Side-chain replacements in an antibody Fv directed at HypC

The site on the bacterial hydrogenase assembly protein HypC posed a mixed chemical problem. Its strands and loops placed nonpolar side chains beside charged arginines and exposed backbone groups, so a binder had to cover greasy surface while accommodating polar neighbours. All structures were computed, and every statement about binding came from a prediction for the interface, not from a measurement.

Target sequence: MCVAIPSCIVVKEDLMAIVEVYGAQRRVSLLLLPEEVVVGDYVLVHAGFAIQKVDPAVGRESLDLFDQVLASMARTDHA

Starting Fv: VH: QVQLVQSGAEVKKPGSSVKVSCKASGYNFSSSAISWVRQAPGQGLEWMGRILPLYDSTNYAQKFQGRVTITADKSTSTAYMELSSLRSEDTAVYYCARQDDDTDDFMALDYWGQGTTVTVSS VL: QSVLTQPPSASGTPGQRVTISCSGSSSNIGYGSVNWYQQLPGTAPKLLIYDDNKRHRGVPDRFSGSKSGTSASLAISGLQSEDEADYYCAAFDFKLQVGVFGGGIKLTVL

Predicted structure:
């Protein structure tokens, strides 16, 4: 799946961060973000970098949408 | 089969530039980072920089900042490394290597190109 | 002068266990993961160990990695003559925002 899943920043120190999504934590670099982030912000992560800050409401909606996609994947696949 | 195939050896004069290519196949080129690593004769490995092609995002080692440019062409699945203002100490084998797409570890480089020898002689 | 420090050489005889060390800092090995590479003469490096202690596909189980604090080790048990190579540790430094390699260690099998 090519959809980036928003992750919540739980620890931040300079350009180092730990993010969390679905209970899994990842260590990421903040080097590529154009703006400051704080603990509680949502970011999109790819290849070990935070690449985009997202609004918390958008982050929650994106996770809700992903949950709906997972539920729908129980249906028969249509090529 | 993941494969990285690099361009051939180059002989360059001091002050010139070199551009090395790295053609990727067997995986989603846009989604995995490519690092460039060099090795001078008889010396160790030296990380130069990386690119994440999906976002055209790069970062470089400070030693090479201002002299190195790493780019990617997603349509041909090819990464490039250009090093300018060449000096004799830039004589080395230059490798491209991809980040393992199952990990967020930037230095888990699971596939490497064959290397490109660049010789800078006056 | 490498950000990650390795001894310049090590040796062993076939069948022995040898341990290769790598020292880093809190911003690289201490914060993130360490990876290990084998380089045979005239060839590109090969990934042996990633994520501190996970063997890459096809790597024999006689190779093992470990990490404690800011230091890491690669152990080779049942040493074989084909294990004669250069070995590098690698990590990302989150403060410097760069990849770093150890200086490499030449392993000789006597």
């Amino acid at each position: 799946m090519c959809v980036a899943i928003p992750s919540c920043i739980v620890v931040k120190e300079d350009l180092m961060a730990i993010v969390e999504v679905y209970g899994a934590q990842r260590r990421v670099s903040l080097l590529l973000l154009p703006e400051e982030v704080v603990v509680g912000d949502y970011v999109l992560v790819h290849a070990g970098f935070a690449i985009q800050k997202v609004d918390p409401a958008v982050g929650r909606e994106s996770l809700d949408l992903f949950d709906q996609v997972l539920a729908s994947m129980a249906r028969t696949d249509h090529a | 089969q993941v494969q990285l195939v690099q361009s051939g050896a180059e002989v360059k004069k001091p002050g010139s530039s070199v551009k090395v290519s790295c053609k990727a196949s067997g995986y989603n080129f846009s989604s995995s980072a490519i690092s460039w690593v060099r090795q001078a004769p008889g010396q160790g490995l030296e990380w130069m920089g990386r690119i994440l092609p999906l976002y055209d995002s790069t970062n470089y080692a400070q030693k090479f900042q201002g002299r190195v440019t790493i780019t990617a062409d997603k349509s041909t699945s090819t990464a490039y490394m250009e090093l300018s203002s060449l000096r004799s100490e830039d004589t080395a084998v230059y490798y491209c290597a991809r980040q393992d797409d199952d990990t967020d570890d930037f230095m888990a480089l699971d596939y490497w190109g064959q290397g490109t020898t660049v010789t800078v002689s006056s | 002068q490498s950000v990650l420090t390795q001894p310049p050489s090590a040796s062993g005889t076939p069948g022995q266990r040898v341990t290769i060390s790598c020292s880093g800092s809190s911003s690289n090995i201490g914060y993130g993961s360490v990876n290990w590479y084998q380089q045979l003469p005239g060839t590109a490096p090969k990934l042996l160990i990633y994520d501190d202690n996970k063997r890459h596909r096809g790597v024999p189980d006689r190779f093992s990695g470990s990490k404690s604090g800011t230091s890491a080790s690669l152990a080779i048990s049942g040493l074989q003559s084909e294990d004669e190579a250069d070995y590098y540790c690698a990590a990302f430094d989150f403060k410097l925002q760069v990849g770093v390699f150890g200086g490499g260690i030449k392993l000789t099998v006597l």

Binder residues carry the prefix H: (heavy chain) or L: (light chain) and are numbered sequentially along each chain; target residues have no prefix. Each mutant was made from, and compared with, the working design, meaning the best design up to that point.

(1) H:p.Asp104Tyr replaced a CDR-H3 aspartate that formed a salt bridge with Arg26 and lay against Gly48. The mutant ranked worse than the starting design and was set aside. The tyrosine could not be placed reliably, but in this background its ring probably did not make up for the lost charge pair.

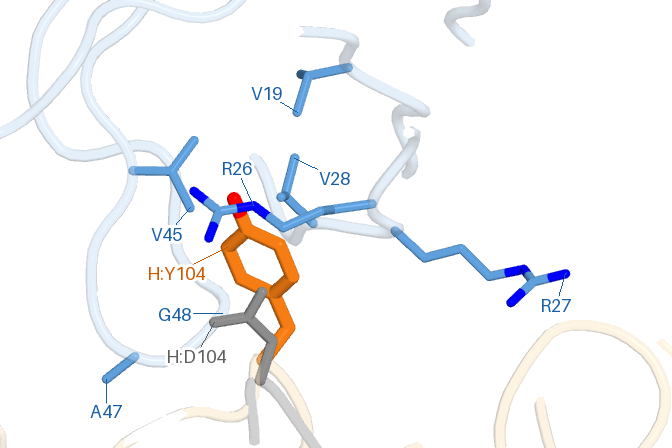
H:p.Asp104Tyr is overlaid on the earlier pose near Arg26, Val45 and Gly48, with the old side chain gray, the new one orange and target residues blue. Dashes in these pictures mark polar contacts in a single prediction; some don't hold up in repeat predictions, and the text doesn't count them.

(2) H:p.Leu52Lys/L:p.Tyr31Arg/L:p.Gly32Ala altered CDR-H2 and CDR-L1. H:Leu52 had rested on His46 and Ala47, and L:Gly32 had grazed Arg27. L:Tyr31 had contacted Met16 and Arg27, hydrogen-bonding to the Ala17 backbone and, through its own backbone, to Arg27. The combination was predicted to bind more weakly and was dropped. Its geometry was uncertain. Added positive charge may have suited this arginine-bearing site poorly, although no single replacement could be blamed.

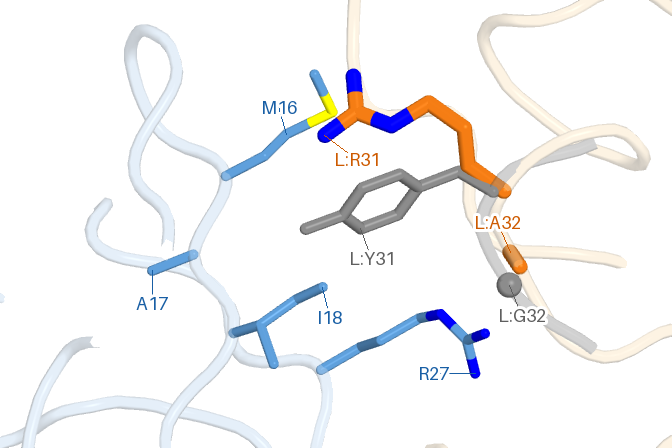
L:p.Tyr31Arg/L:p.Gly32Ala is overlaid on the earlier pose beside Met16, Ala17, Ile18 and Arg27.

(3) H:p.Leu52Gln changed only the CDR-H2 leucine that sat against His46 and Ala47. This replacement was expected to reduce affinity, so leucine stayed. No dependable arrangement emerged for the glutamine. Together with the preceding lysine mutant, the result suggested that this position preferred a nonpolar side chain.

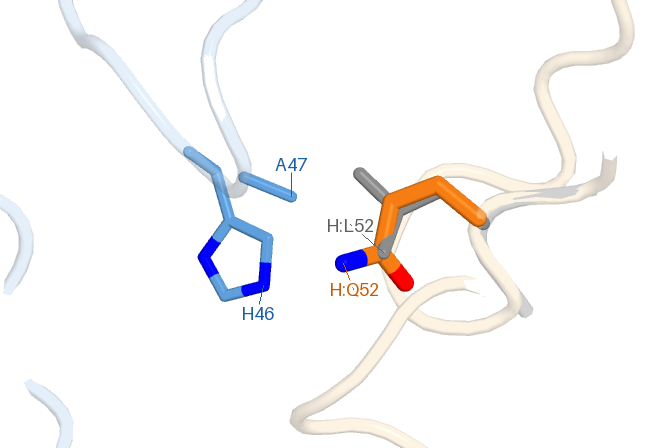
H:p.Leu52Gln is superimposed on the earlier pose next to His46 and Ala47.

(4) L:p.Gln97Val shortened a CDR-L3 residue that touched Leu15 and Leu31 and hydrogen-bonded to Ser29. The mutant was expected to be a weaker binder and was not kept. Its contacts were unresolved. Valine matched the nearby leucines in character, but presumably lacked both the reach of glutamine and an amide to pair with the serine.

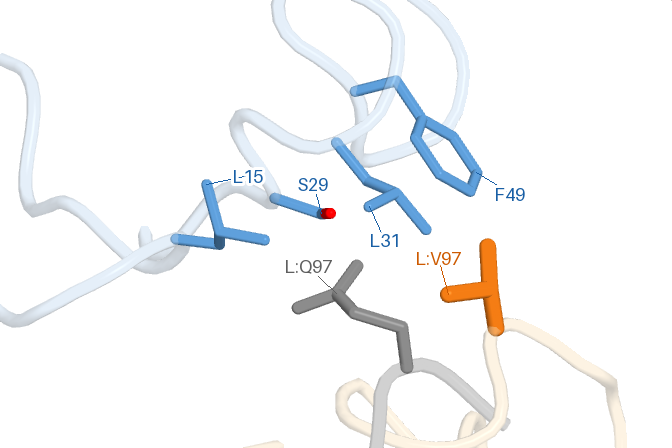
L:p.Gln97Val is shown with Leu15, Ser29, Leu31 and Phe49.

(5) H:p.Arg50Gln removed the charge from a CDR-H2 residue that leaned on Phe49. The mutant ranked better and became the working design. H:Gln50 made only marginal contact with Phe49, while H:Asp104 gained a hydrogen bond to the Gly48 backbone. The benefit may have come from taking a bulky cation away from a nonpolar patch, or from letting CDR-H3 settle against the target.

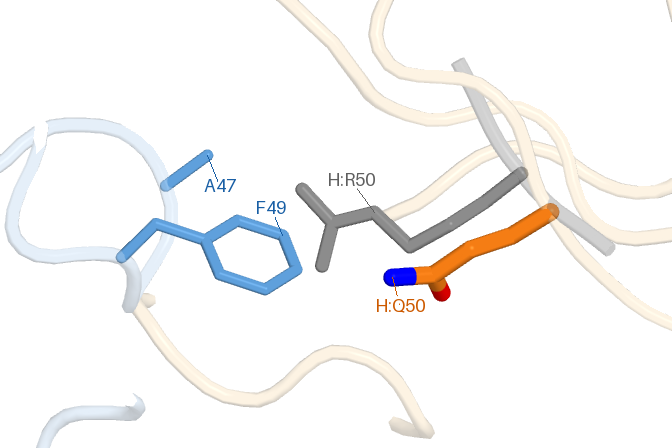
H:p.Arg50Gln is shown beside Ala47 and Phe49.

(6) L:p.Tyr31Phe deleted the hydroxyl of the CDR-L1 tyrosine, which at this stage lay against Met16, Ile18 and Arg27 and hydrogen-bonded to the Ala17 backbone. The mutant was predicted to bind more tightly, and the replacement was carried forward. L:Phe31 kept that packing and its backbone hydrogen bond to Arg27, and now packed against Ala17 as well. The ring therefore appeared to be the useful part, whereas the hydroxyl's bond may not have repaid the cost of removing it from water.

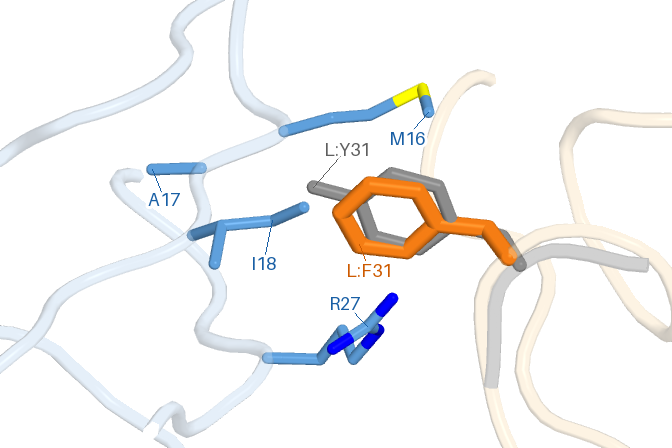
L:p.Tyr31Phe is shown among Met16, Ala17, Ile18 and Arg27.

(7) H:p.Tyr55Val/H:p.Gln99Met/L:p.Phe31Met introduced aliphatic side chains into three loops. H:Tyr55 in CDR-H2 had contacted His46 and Ile51, H:Gln99 in CDR-H3 had hydrogen-bonded to the Ala47 backbone, and L:Phe31 had covered Met16, Ala17, Ile18 and Arg27. The mutant ranked far worse and was discarded. No trustworthy binding mode was obtained. Losing aromatic surface along with a backbone-binding amide was a plausible cause, but the effects could not be separated.

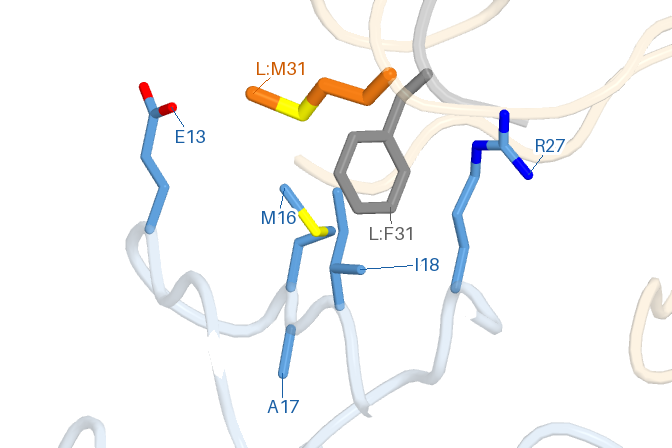
L:p.Phe31Met is shown with Glu13, Met16, Ile18 and Arg27.

(8) L:p.Ser27Arg lengthened a CDR-L1 residue that had only brushed Met16. The replacement was expected to hurt, and serine was retained. In the model the arginine nevertheless formed a salt bridge with Glu13 and lay against Met16, so the contacts did not explain the result. In general, an exposed salt bridge can return too little to pay for immobilizing and desolvating a long side chain.

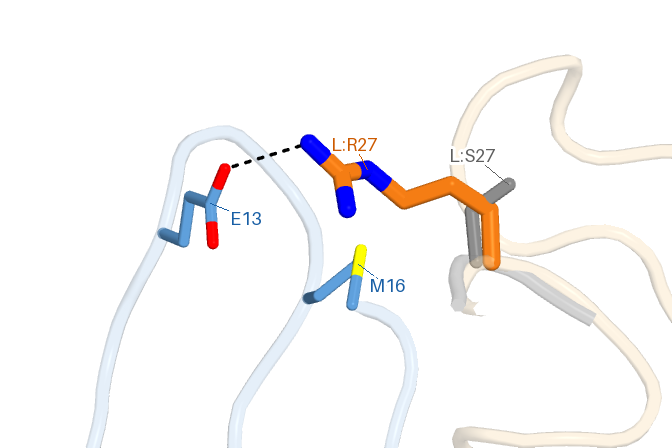
L:p.Ser27Arg is shown near Glu13 and Met16.

(9) L:p.Phe94Thr removed a CDR-L3 ring that spanned Met16 and the strand residues Arg27, Val28 and Ser29. This mutant was expected to be a much weaker binder and was rejected. The position of the threonine remained uncertain, but so small a side chain probably could not cover the same surface.

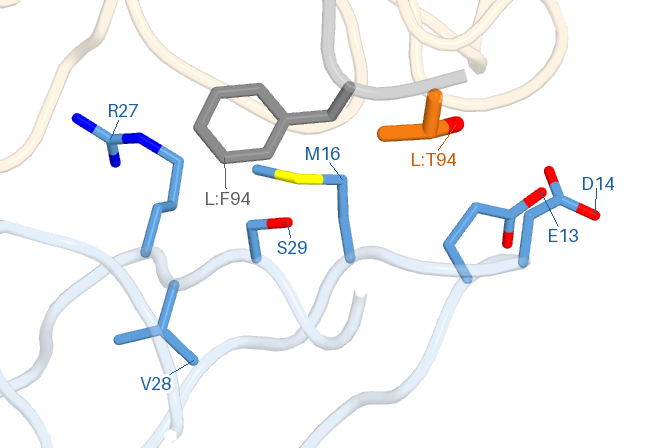
L:p.Phe94Thr is shown with Met16, Arg27, Val28 and Ser29.

(10) H:p.Ser31Thr/L:p.Phe31Trp/L:p.Gln97Leu involved both chains. The backbone of H:Ser31 in CDR-H1 had hydrogen-bonded to His46, and L:Phe31 had occupied the patch around Met16 and Arg27. L:Gln97 had touched Leu15 and Leu31 while bonding to Ser29 and the Leu15 backbone. Together the replacements were expected to reduce affinity sharply, and none was adopted. New contacts could not be assigned. Leucine, like valine earlier, could not supply glutamine's hydrogen bonds, and tryptophan may have been too large, though neither explanation was tested alone.

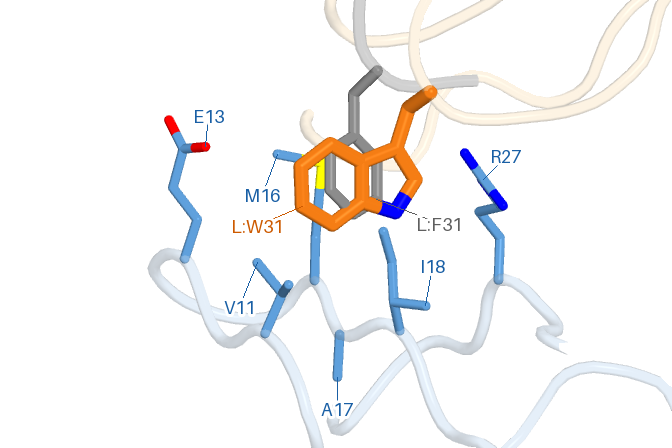
L:p.Phe31Trp is shown with Val11, Glu13, Met16, Ile18 and Arg27.

(11) L:p.Phe94Met put a flexible nonpolar chain in place of the ring lying across Met16, Arg27, Val28 and Ser29. The mutant was predicted to bind far more weakly, leaving the working design unchanged. Methionine could not be positioned with confidence. Taken with the threonine result, this implied that hydrophobicity alone was insufficient and that the flat, rigid shape of phenylalanine mattered.

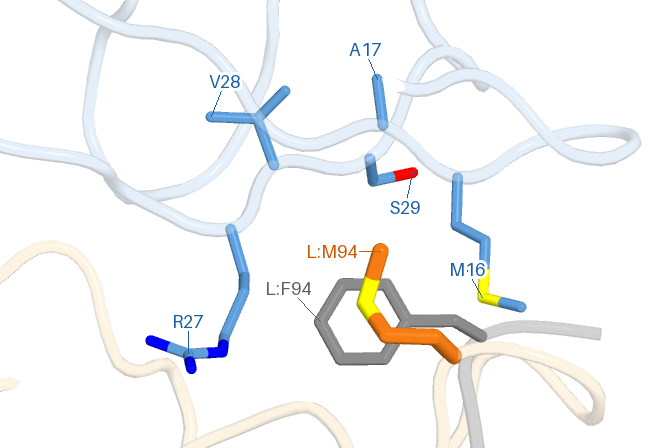
L:p.Phe94Met is shown beside Met16 and the Arg27 to Ser29 strand.

(12) H:p.Gln99Lys/L:p.Ser27Ile/L:p.Phe94His replaced the glutamine bonded to the Ala47 backbone, the serine at the edge of Met16, and the ring over Met16 and Arg27 to Ser29. The mutant ranked far worse and was abandoned. Neither H:Lys99 nor L:Ile27 held a stable contact, while L:His94 touched Glu13, Asp14 and Met16 and hydrogen-bonded to Asp14. Elsewhere, H:Asp104 switched its salt bridge from Arg26 to Arg27, and H:Ser31 and H:Leu52 lost their interactions with His46. These scattered changes suggested a shifted interface, with no one replacement clearly responsible.

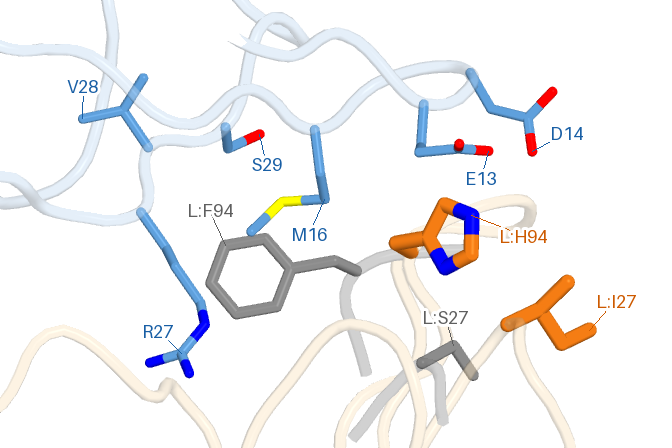
L:p.Ser27Ile/L:p.Phe94His is shown with Glu13, Asp14, Met16 and Arg27 to Ser29.

(13) H:p.Asp104Lys/H:p.Phe106His/L:p.Phe31Ile reversed a charge and exchanged two phenyl rings. In CDR-H3, H:Asp104 had paired with Arg26 and bonded to the Gly48 backbone, and H:Phe106 had covered Ser29, Gly48 and Phe49. L:Phe31 had contacted Met16 to Ile18 and Arg27. The set was expected to hurt greatly and was not retained. H:Lys104 only skimmed Arg26 and Gly48, and the packing of L:Ile31 shrank to Met16. H:His106 left Ser29 but hydrogen-bonded to the Gly48 backbone. Repulsion from Arg26 and reduced CDR-L1 coverage were both plausible costs.

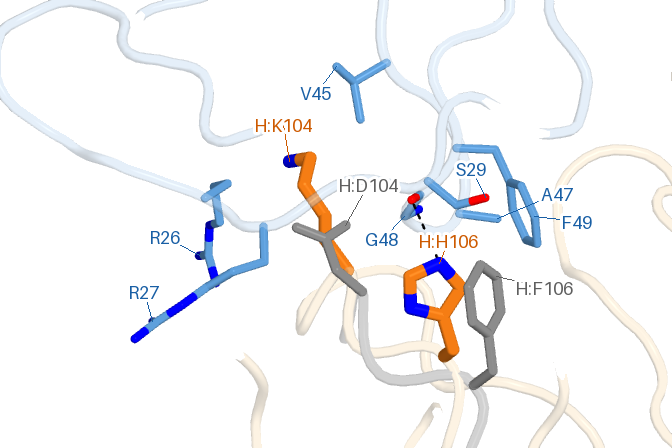
H:p.Asp104Lys/H:p.Phe106His is shown near Arg26, Ser29, Gly48 and Phe49.

(14) H:p.Ser57Leu/H:p.Asp104Tyr/H:p.Phe106Gln changed a CDR-H2 serine touching Leu32, the aspartate engaging Arg26 and Gly48, and the phenylalanine over Ser29, Gly48 and Phe49. The combination was expected to enhance affinity and became the working design. H:Leu57 reached Ile51 as well as Leu32, H:Tyr104 lay against Arg26, Val45 and Gly48, and H:Gln106 hydrogen-bonded to the Gly48 backbone while still touching Phe49. H:Gln50 and L:Phe92 gained packing against Phe49, as did H:Gln99 against Ala47, although H:Ser31 lost its bond to His46. Because the same tyrosine had ranked worse alone in the starting design, its effect appeared to depend on context. H:Gln106 may have taken over the aspartate's backbone bond while the leucine and tyrosine extended nonpolar coverage, but individual credit could not be assigned.

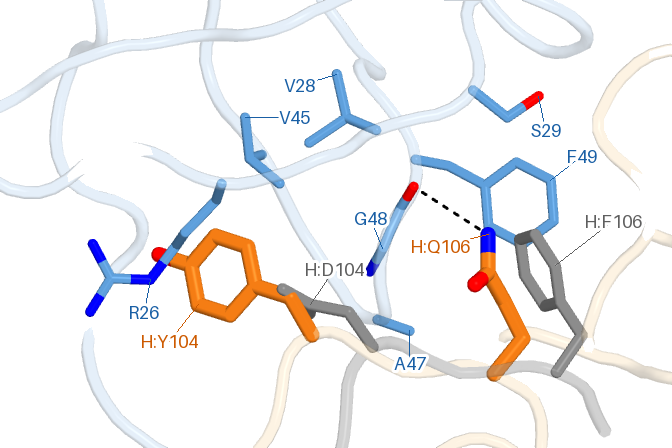
H:p.Asp104Tyr/H:p.Phe106Gln is shown with Arg26, Val45, Gly48 and Phe49.

(15) H:p.Ser31Tyr/H:p.Gln99Leu/H:p.Tyr104Glu replaced a serine in slight contact with His46, the glutamine bonded to the Ala47 backbone, and the tyrosine on Arg26, Val45 and Gly48. The mutant was predicted to bind much more weakly and was set aside. H:Tyr31 made a backbone hydrogen bond to His46, and H:Glu104 restored a salt bridge with Arg26 but gave up Val45 and Gly48. H:Leu99 touched Ala47 without bonding to it, while H:Gln50 and H:Leu52 lost packing around Phe49. The recovered polar contacts apparently did not offset the loosening around Ala47 to Phe49.

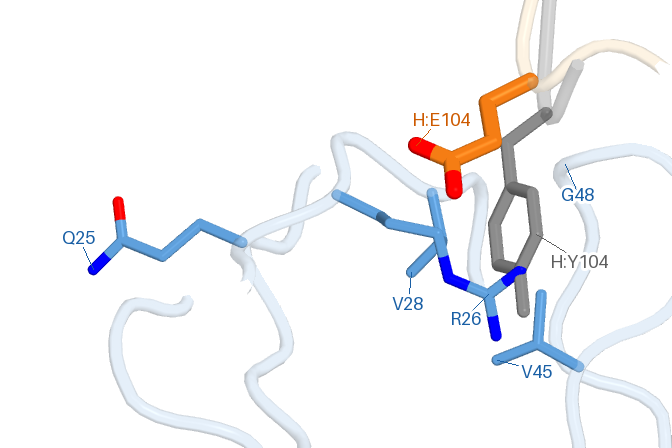
H:p.Tyr104Glu is shown near Arg26, Val28, Val45 and Gly48.

The best design overall was mutant 14, which ranked far better than the start and had a confidently predicted interface. It carried H:p.Arg50Gln/H:p.Ser57Leu/H:p.Asp104Tyr/H:p.Phe106Gln/L:p.Tyr31Phe.

Final Fv: VH: QVQLVQSGAEVKKPGSSVKVSCKASGYNFSSSAISWVRQAPGQGLEWMGQILPLYDLTNYAQKFQGRVTITADKSTSTAYMELSSLRSEDTAVYYCARQDDDTYDQMALDYWGQGTTVTVSS VL: QSVLTQPPSASGTPGQRVTISCSGSSSNIGFGSVNWYQQLPGTAPKLLIYDDNKRHRGVPDRFSGSKSGTSASLAISGLQSEDEADYYCAAFDFKLQVGVFGGGIKLTVL

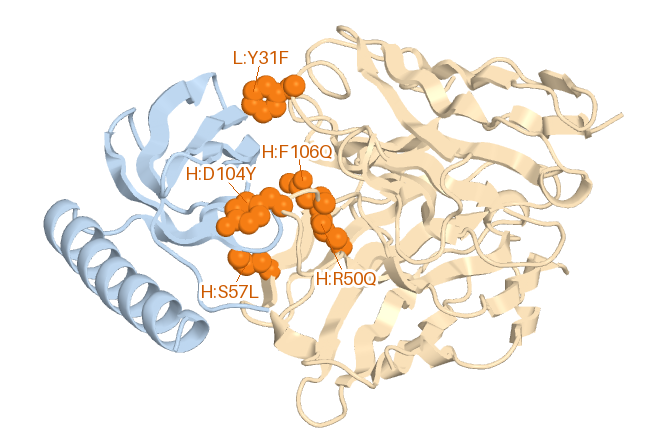
The whole final complex is shown with the target pale blue, the binder pale orange and the side chains that differ from the start as orange spheres.

The predictions favored a binder that covered the nonpolar surface of HypC and met its polar groups with neutral amides. In the light chain, this meant L:Phe31 and L:Phe94 over Met16 and Arg27, with L:Gln97 bonding to Ser29. In the heavy chain, H:Leu52, H:Tyr55 and H:Leu57 covered the patch containing Leu32, His46 and Ile51, and uncharged H:Gln50 sat beside Phe49. H:Gln99 and H:Gln106 bonded to the Ala47 and Gly48 backbone, while H:Tyr104 spanned Arg26 and Val45. Support for H:Leu57, H:Tyr104 and H:Gln106 applied only to the group.

Single replacements argued against threonine or methionine in place of L:Phe94, a polar substitute for H:Leu52, and loss of the L:Gln97 amide. The case for preserving H:Tyr55, H:Gln99 and the phenyl ring of L:Phe31 rested on combined mutants. Every mutant that introduced lysine or arginine ranked worse, and a new salt bridge was no assurance of a better rank. Overall, the predictions favored well-fitted rings, leucines and hydrogen-bonding glutamines over added charge.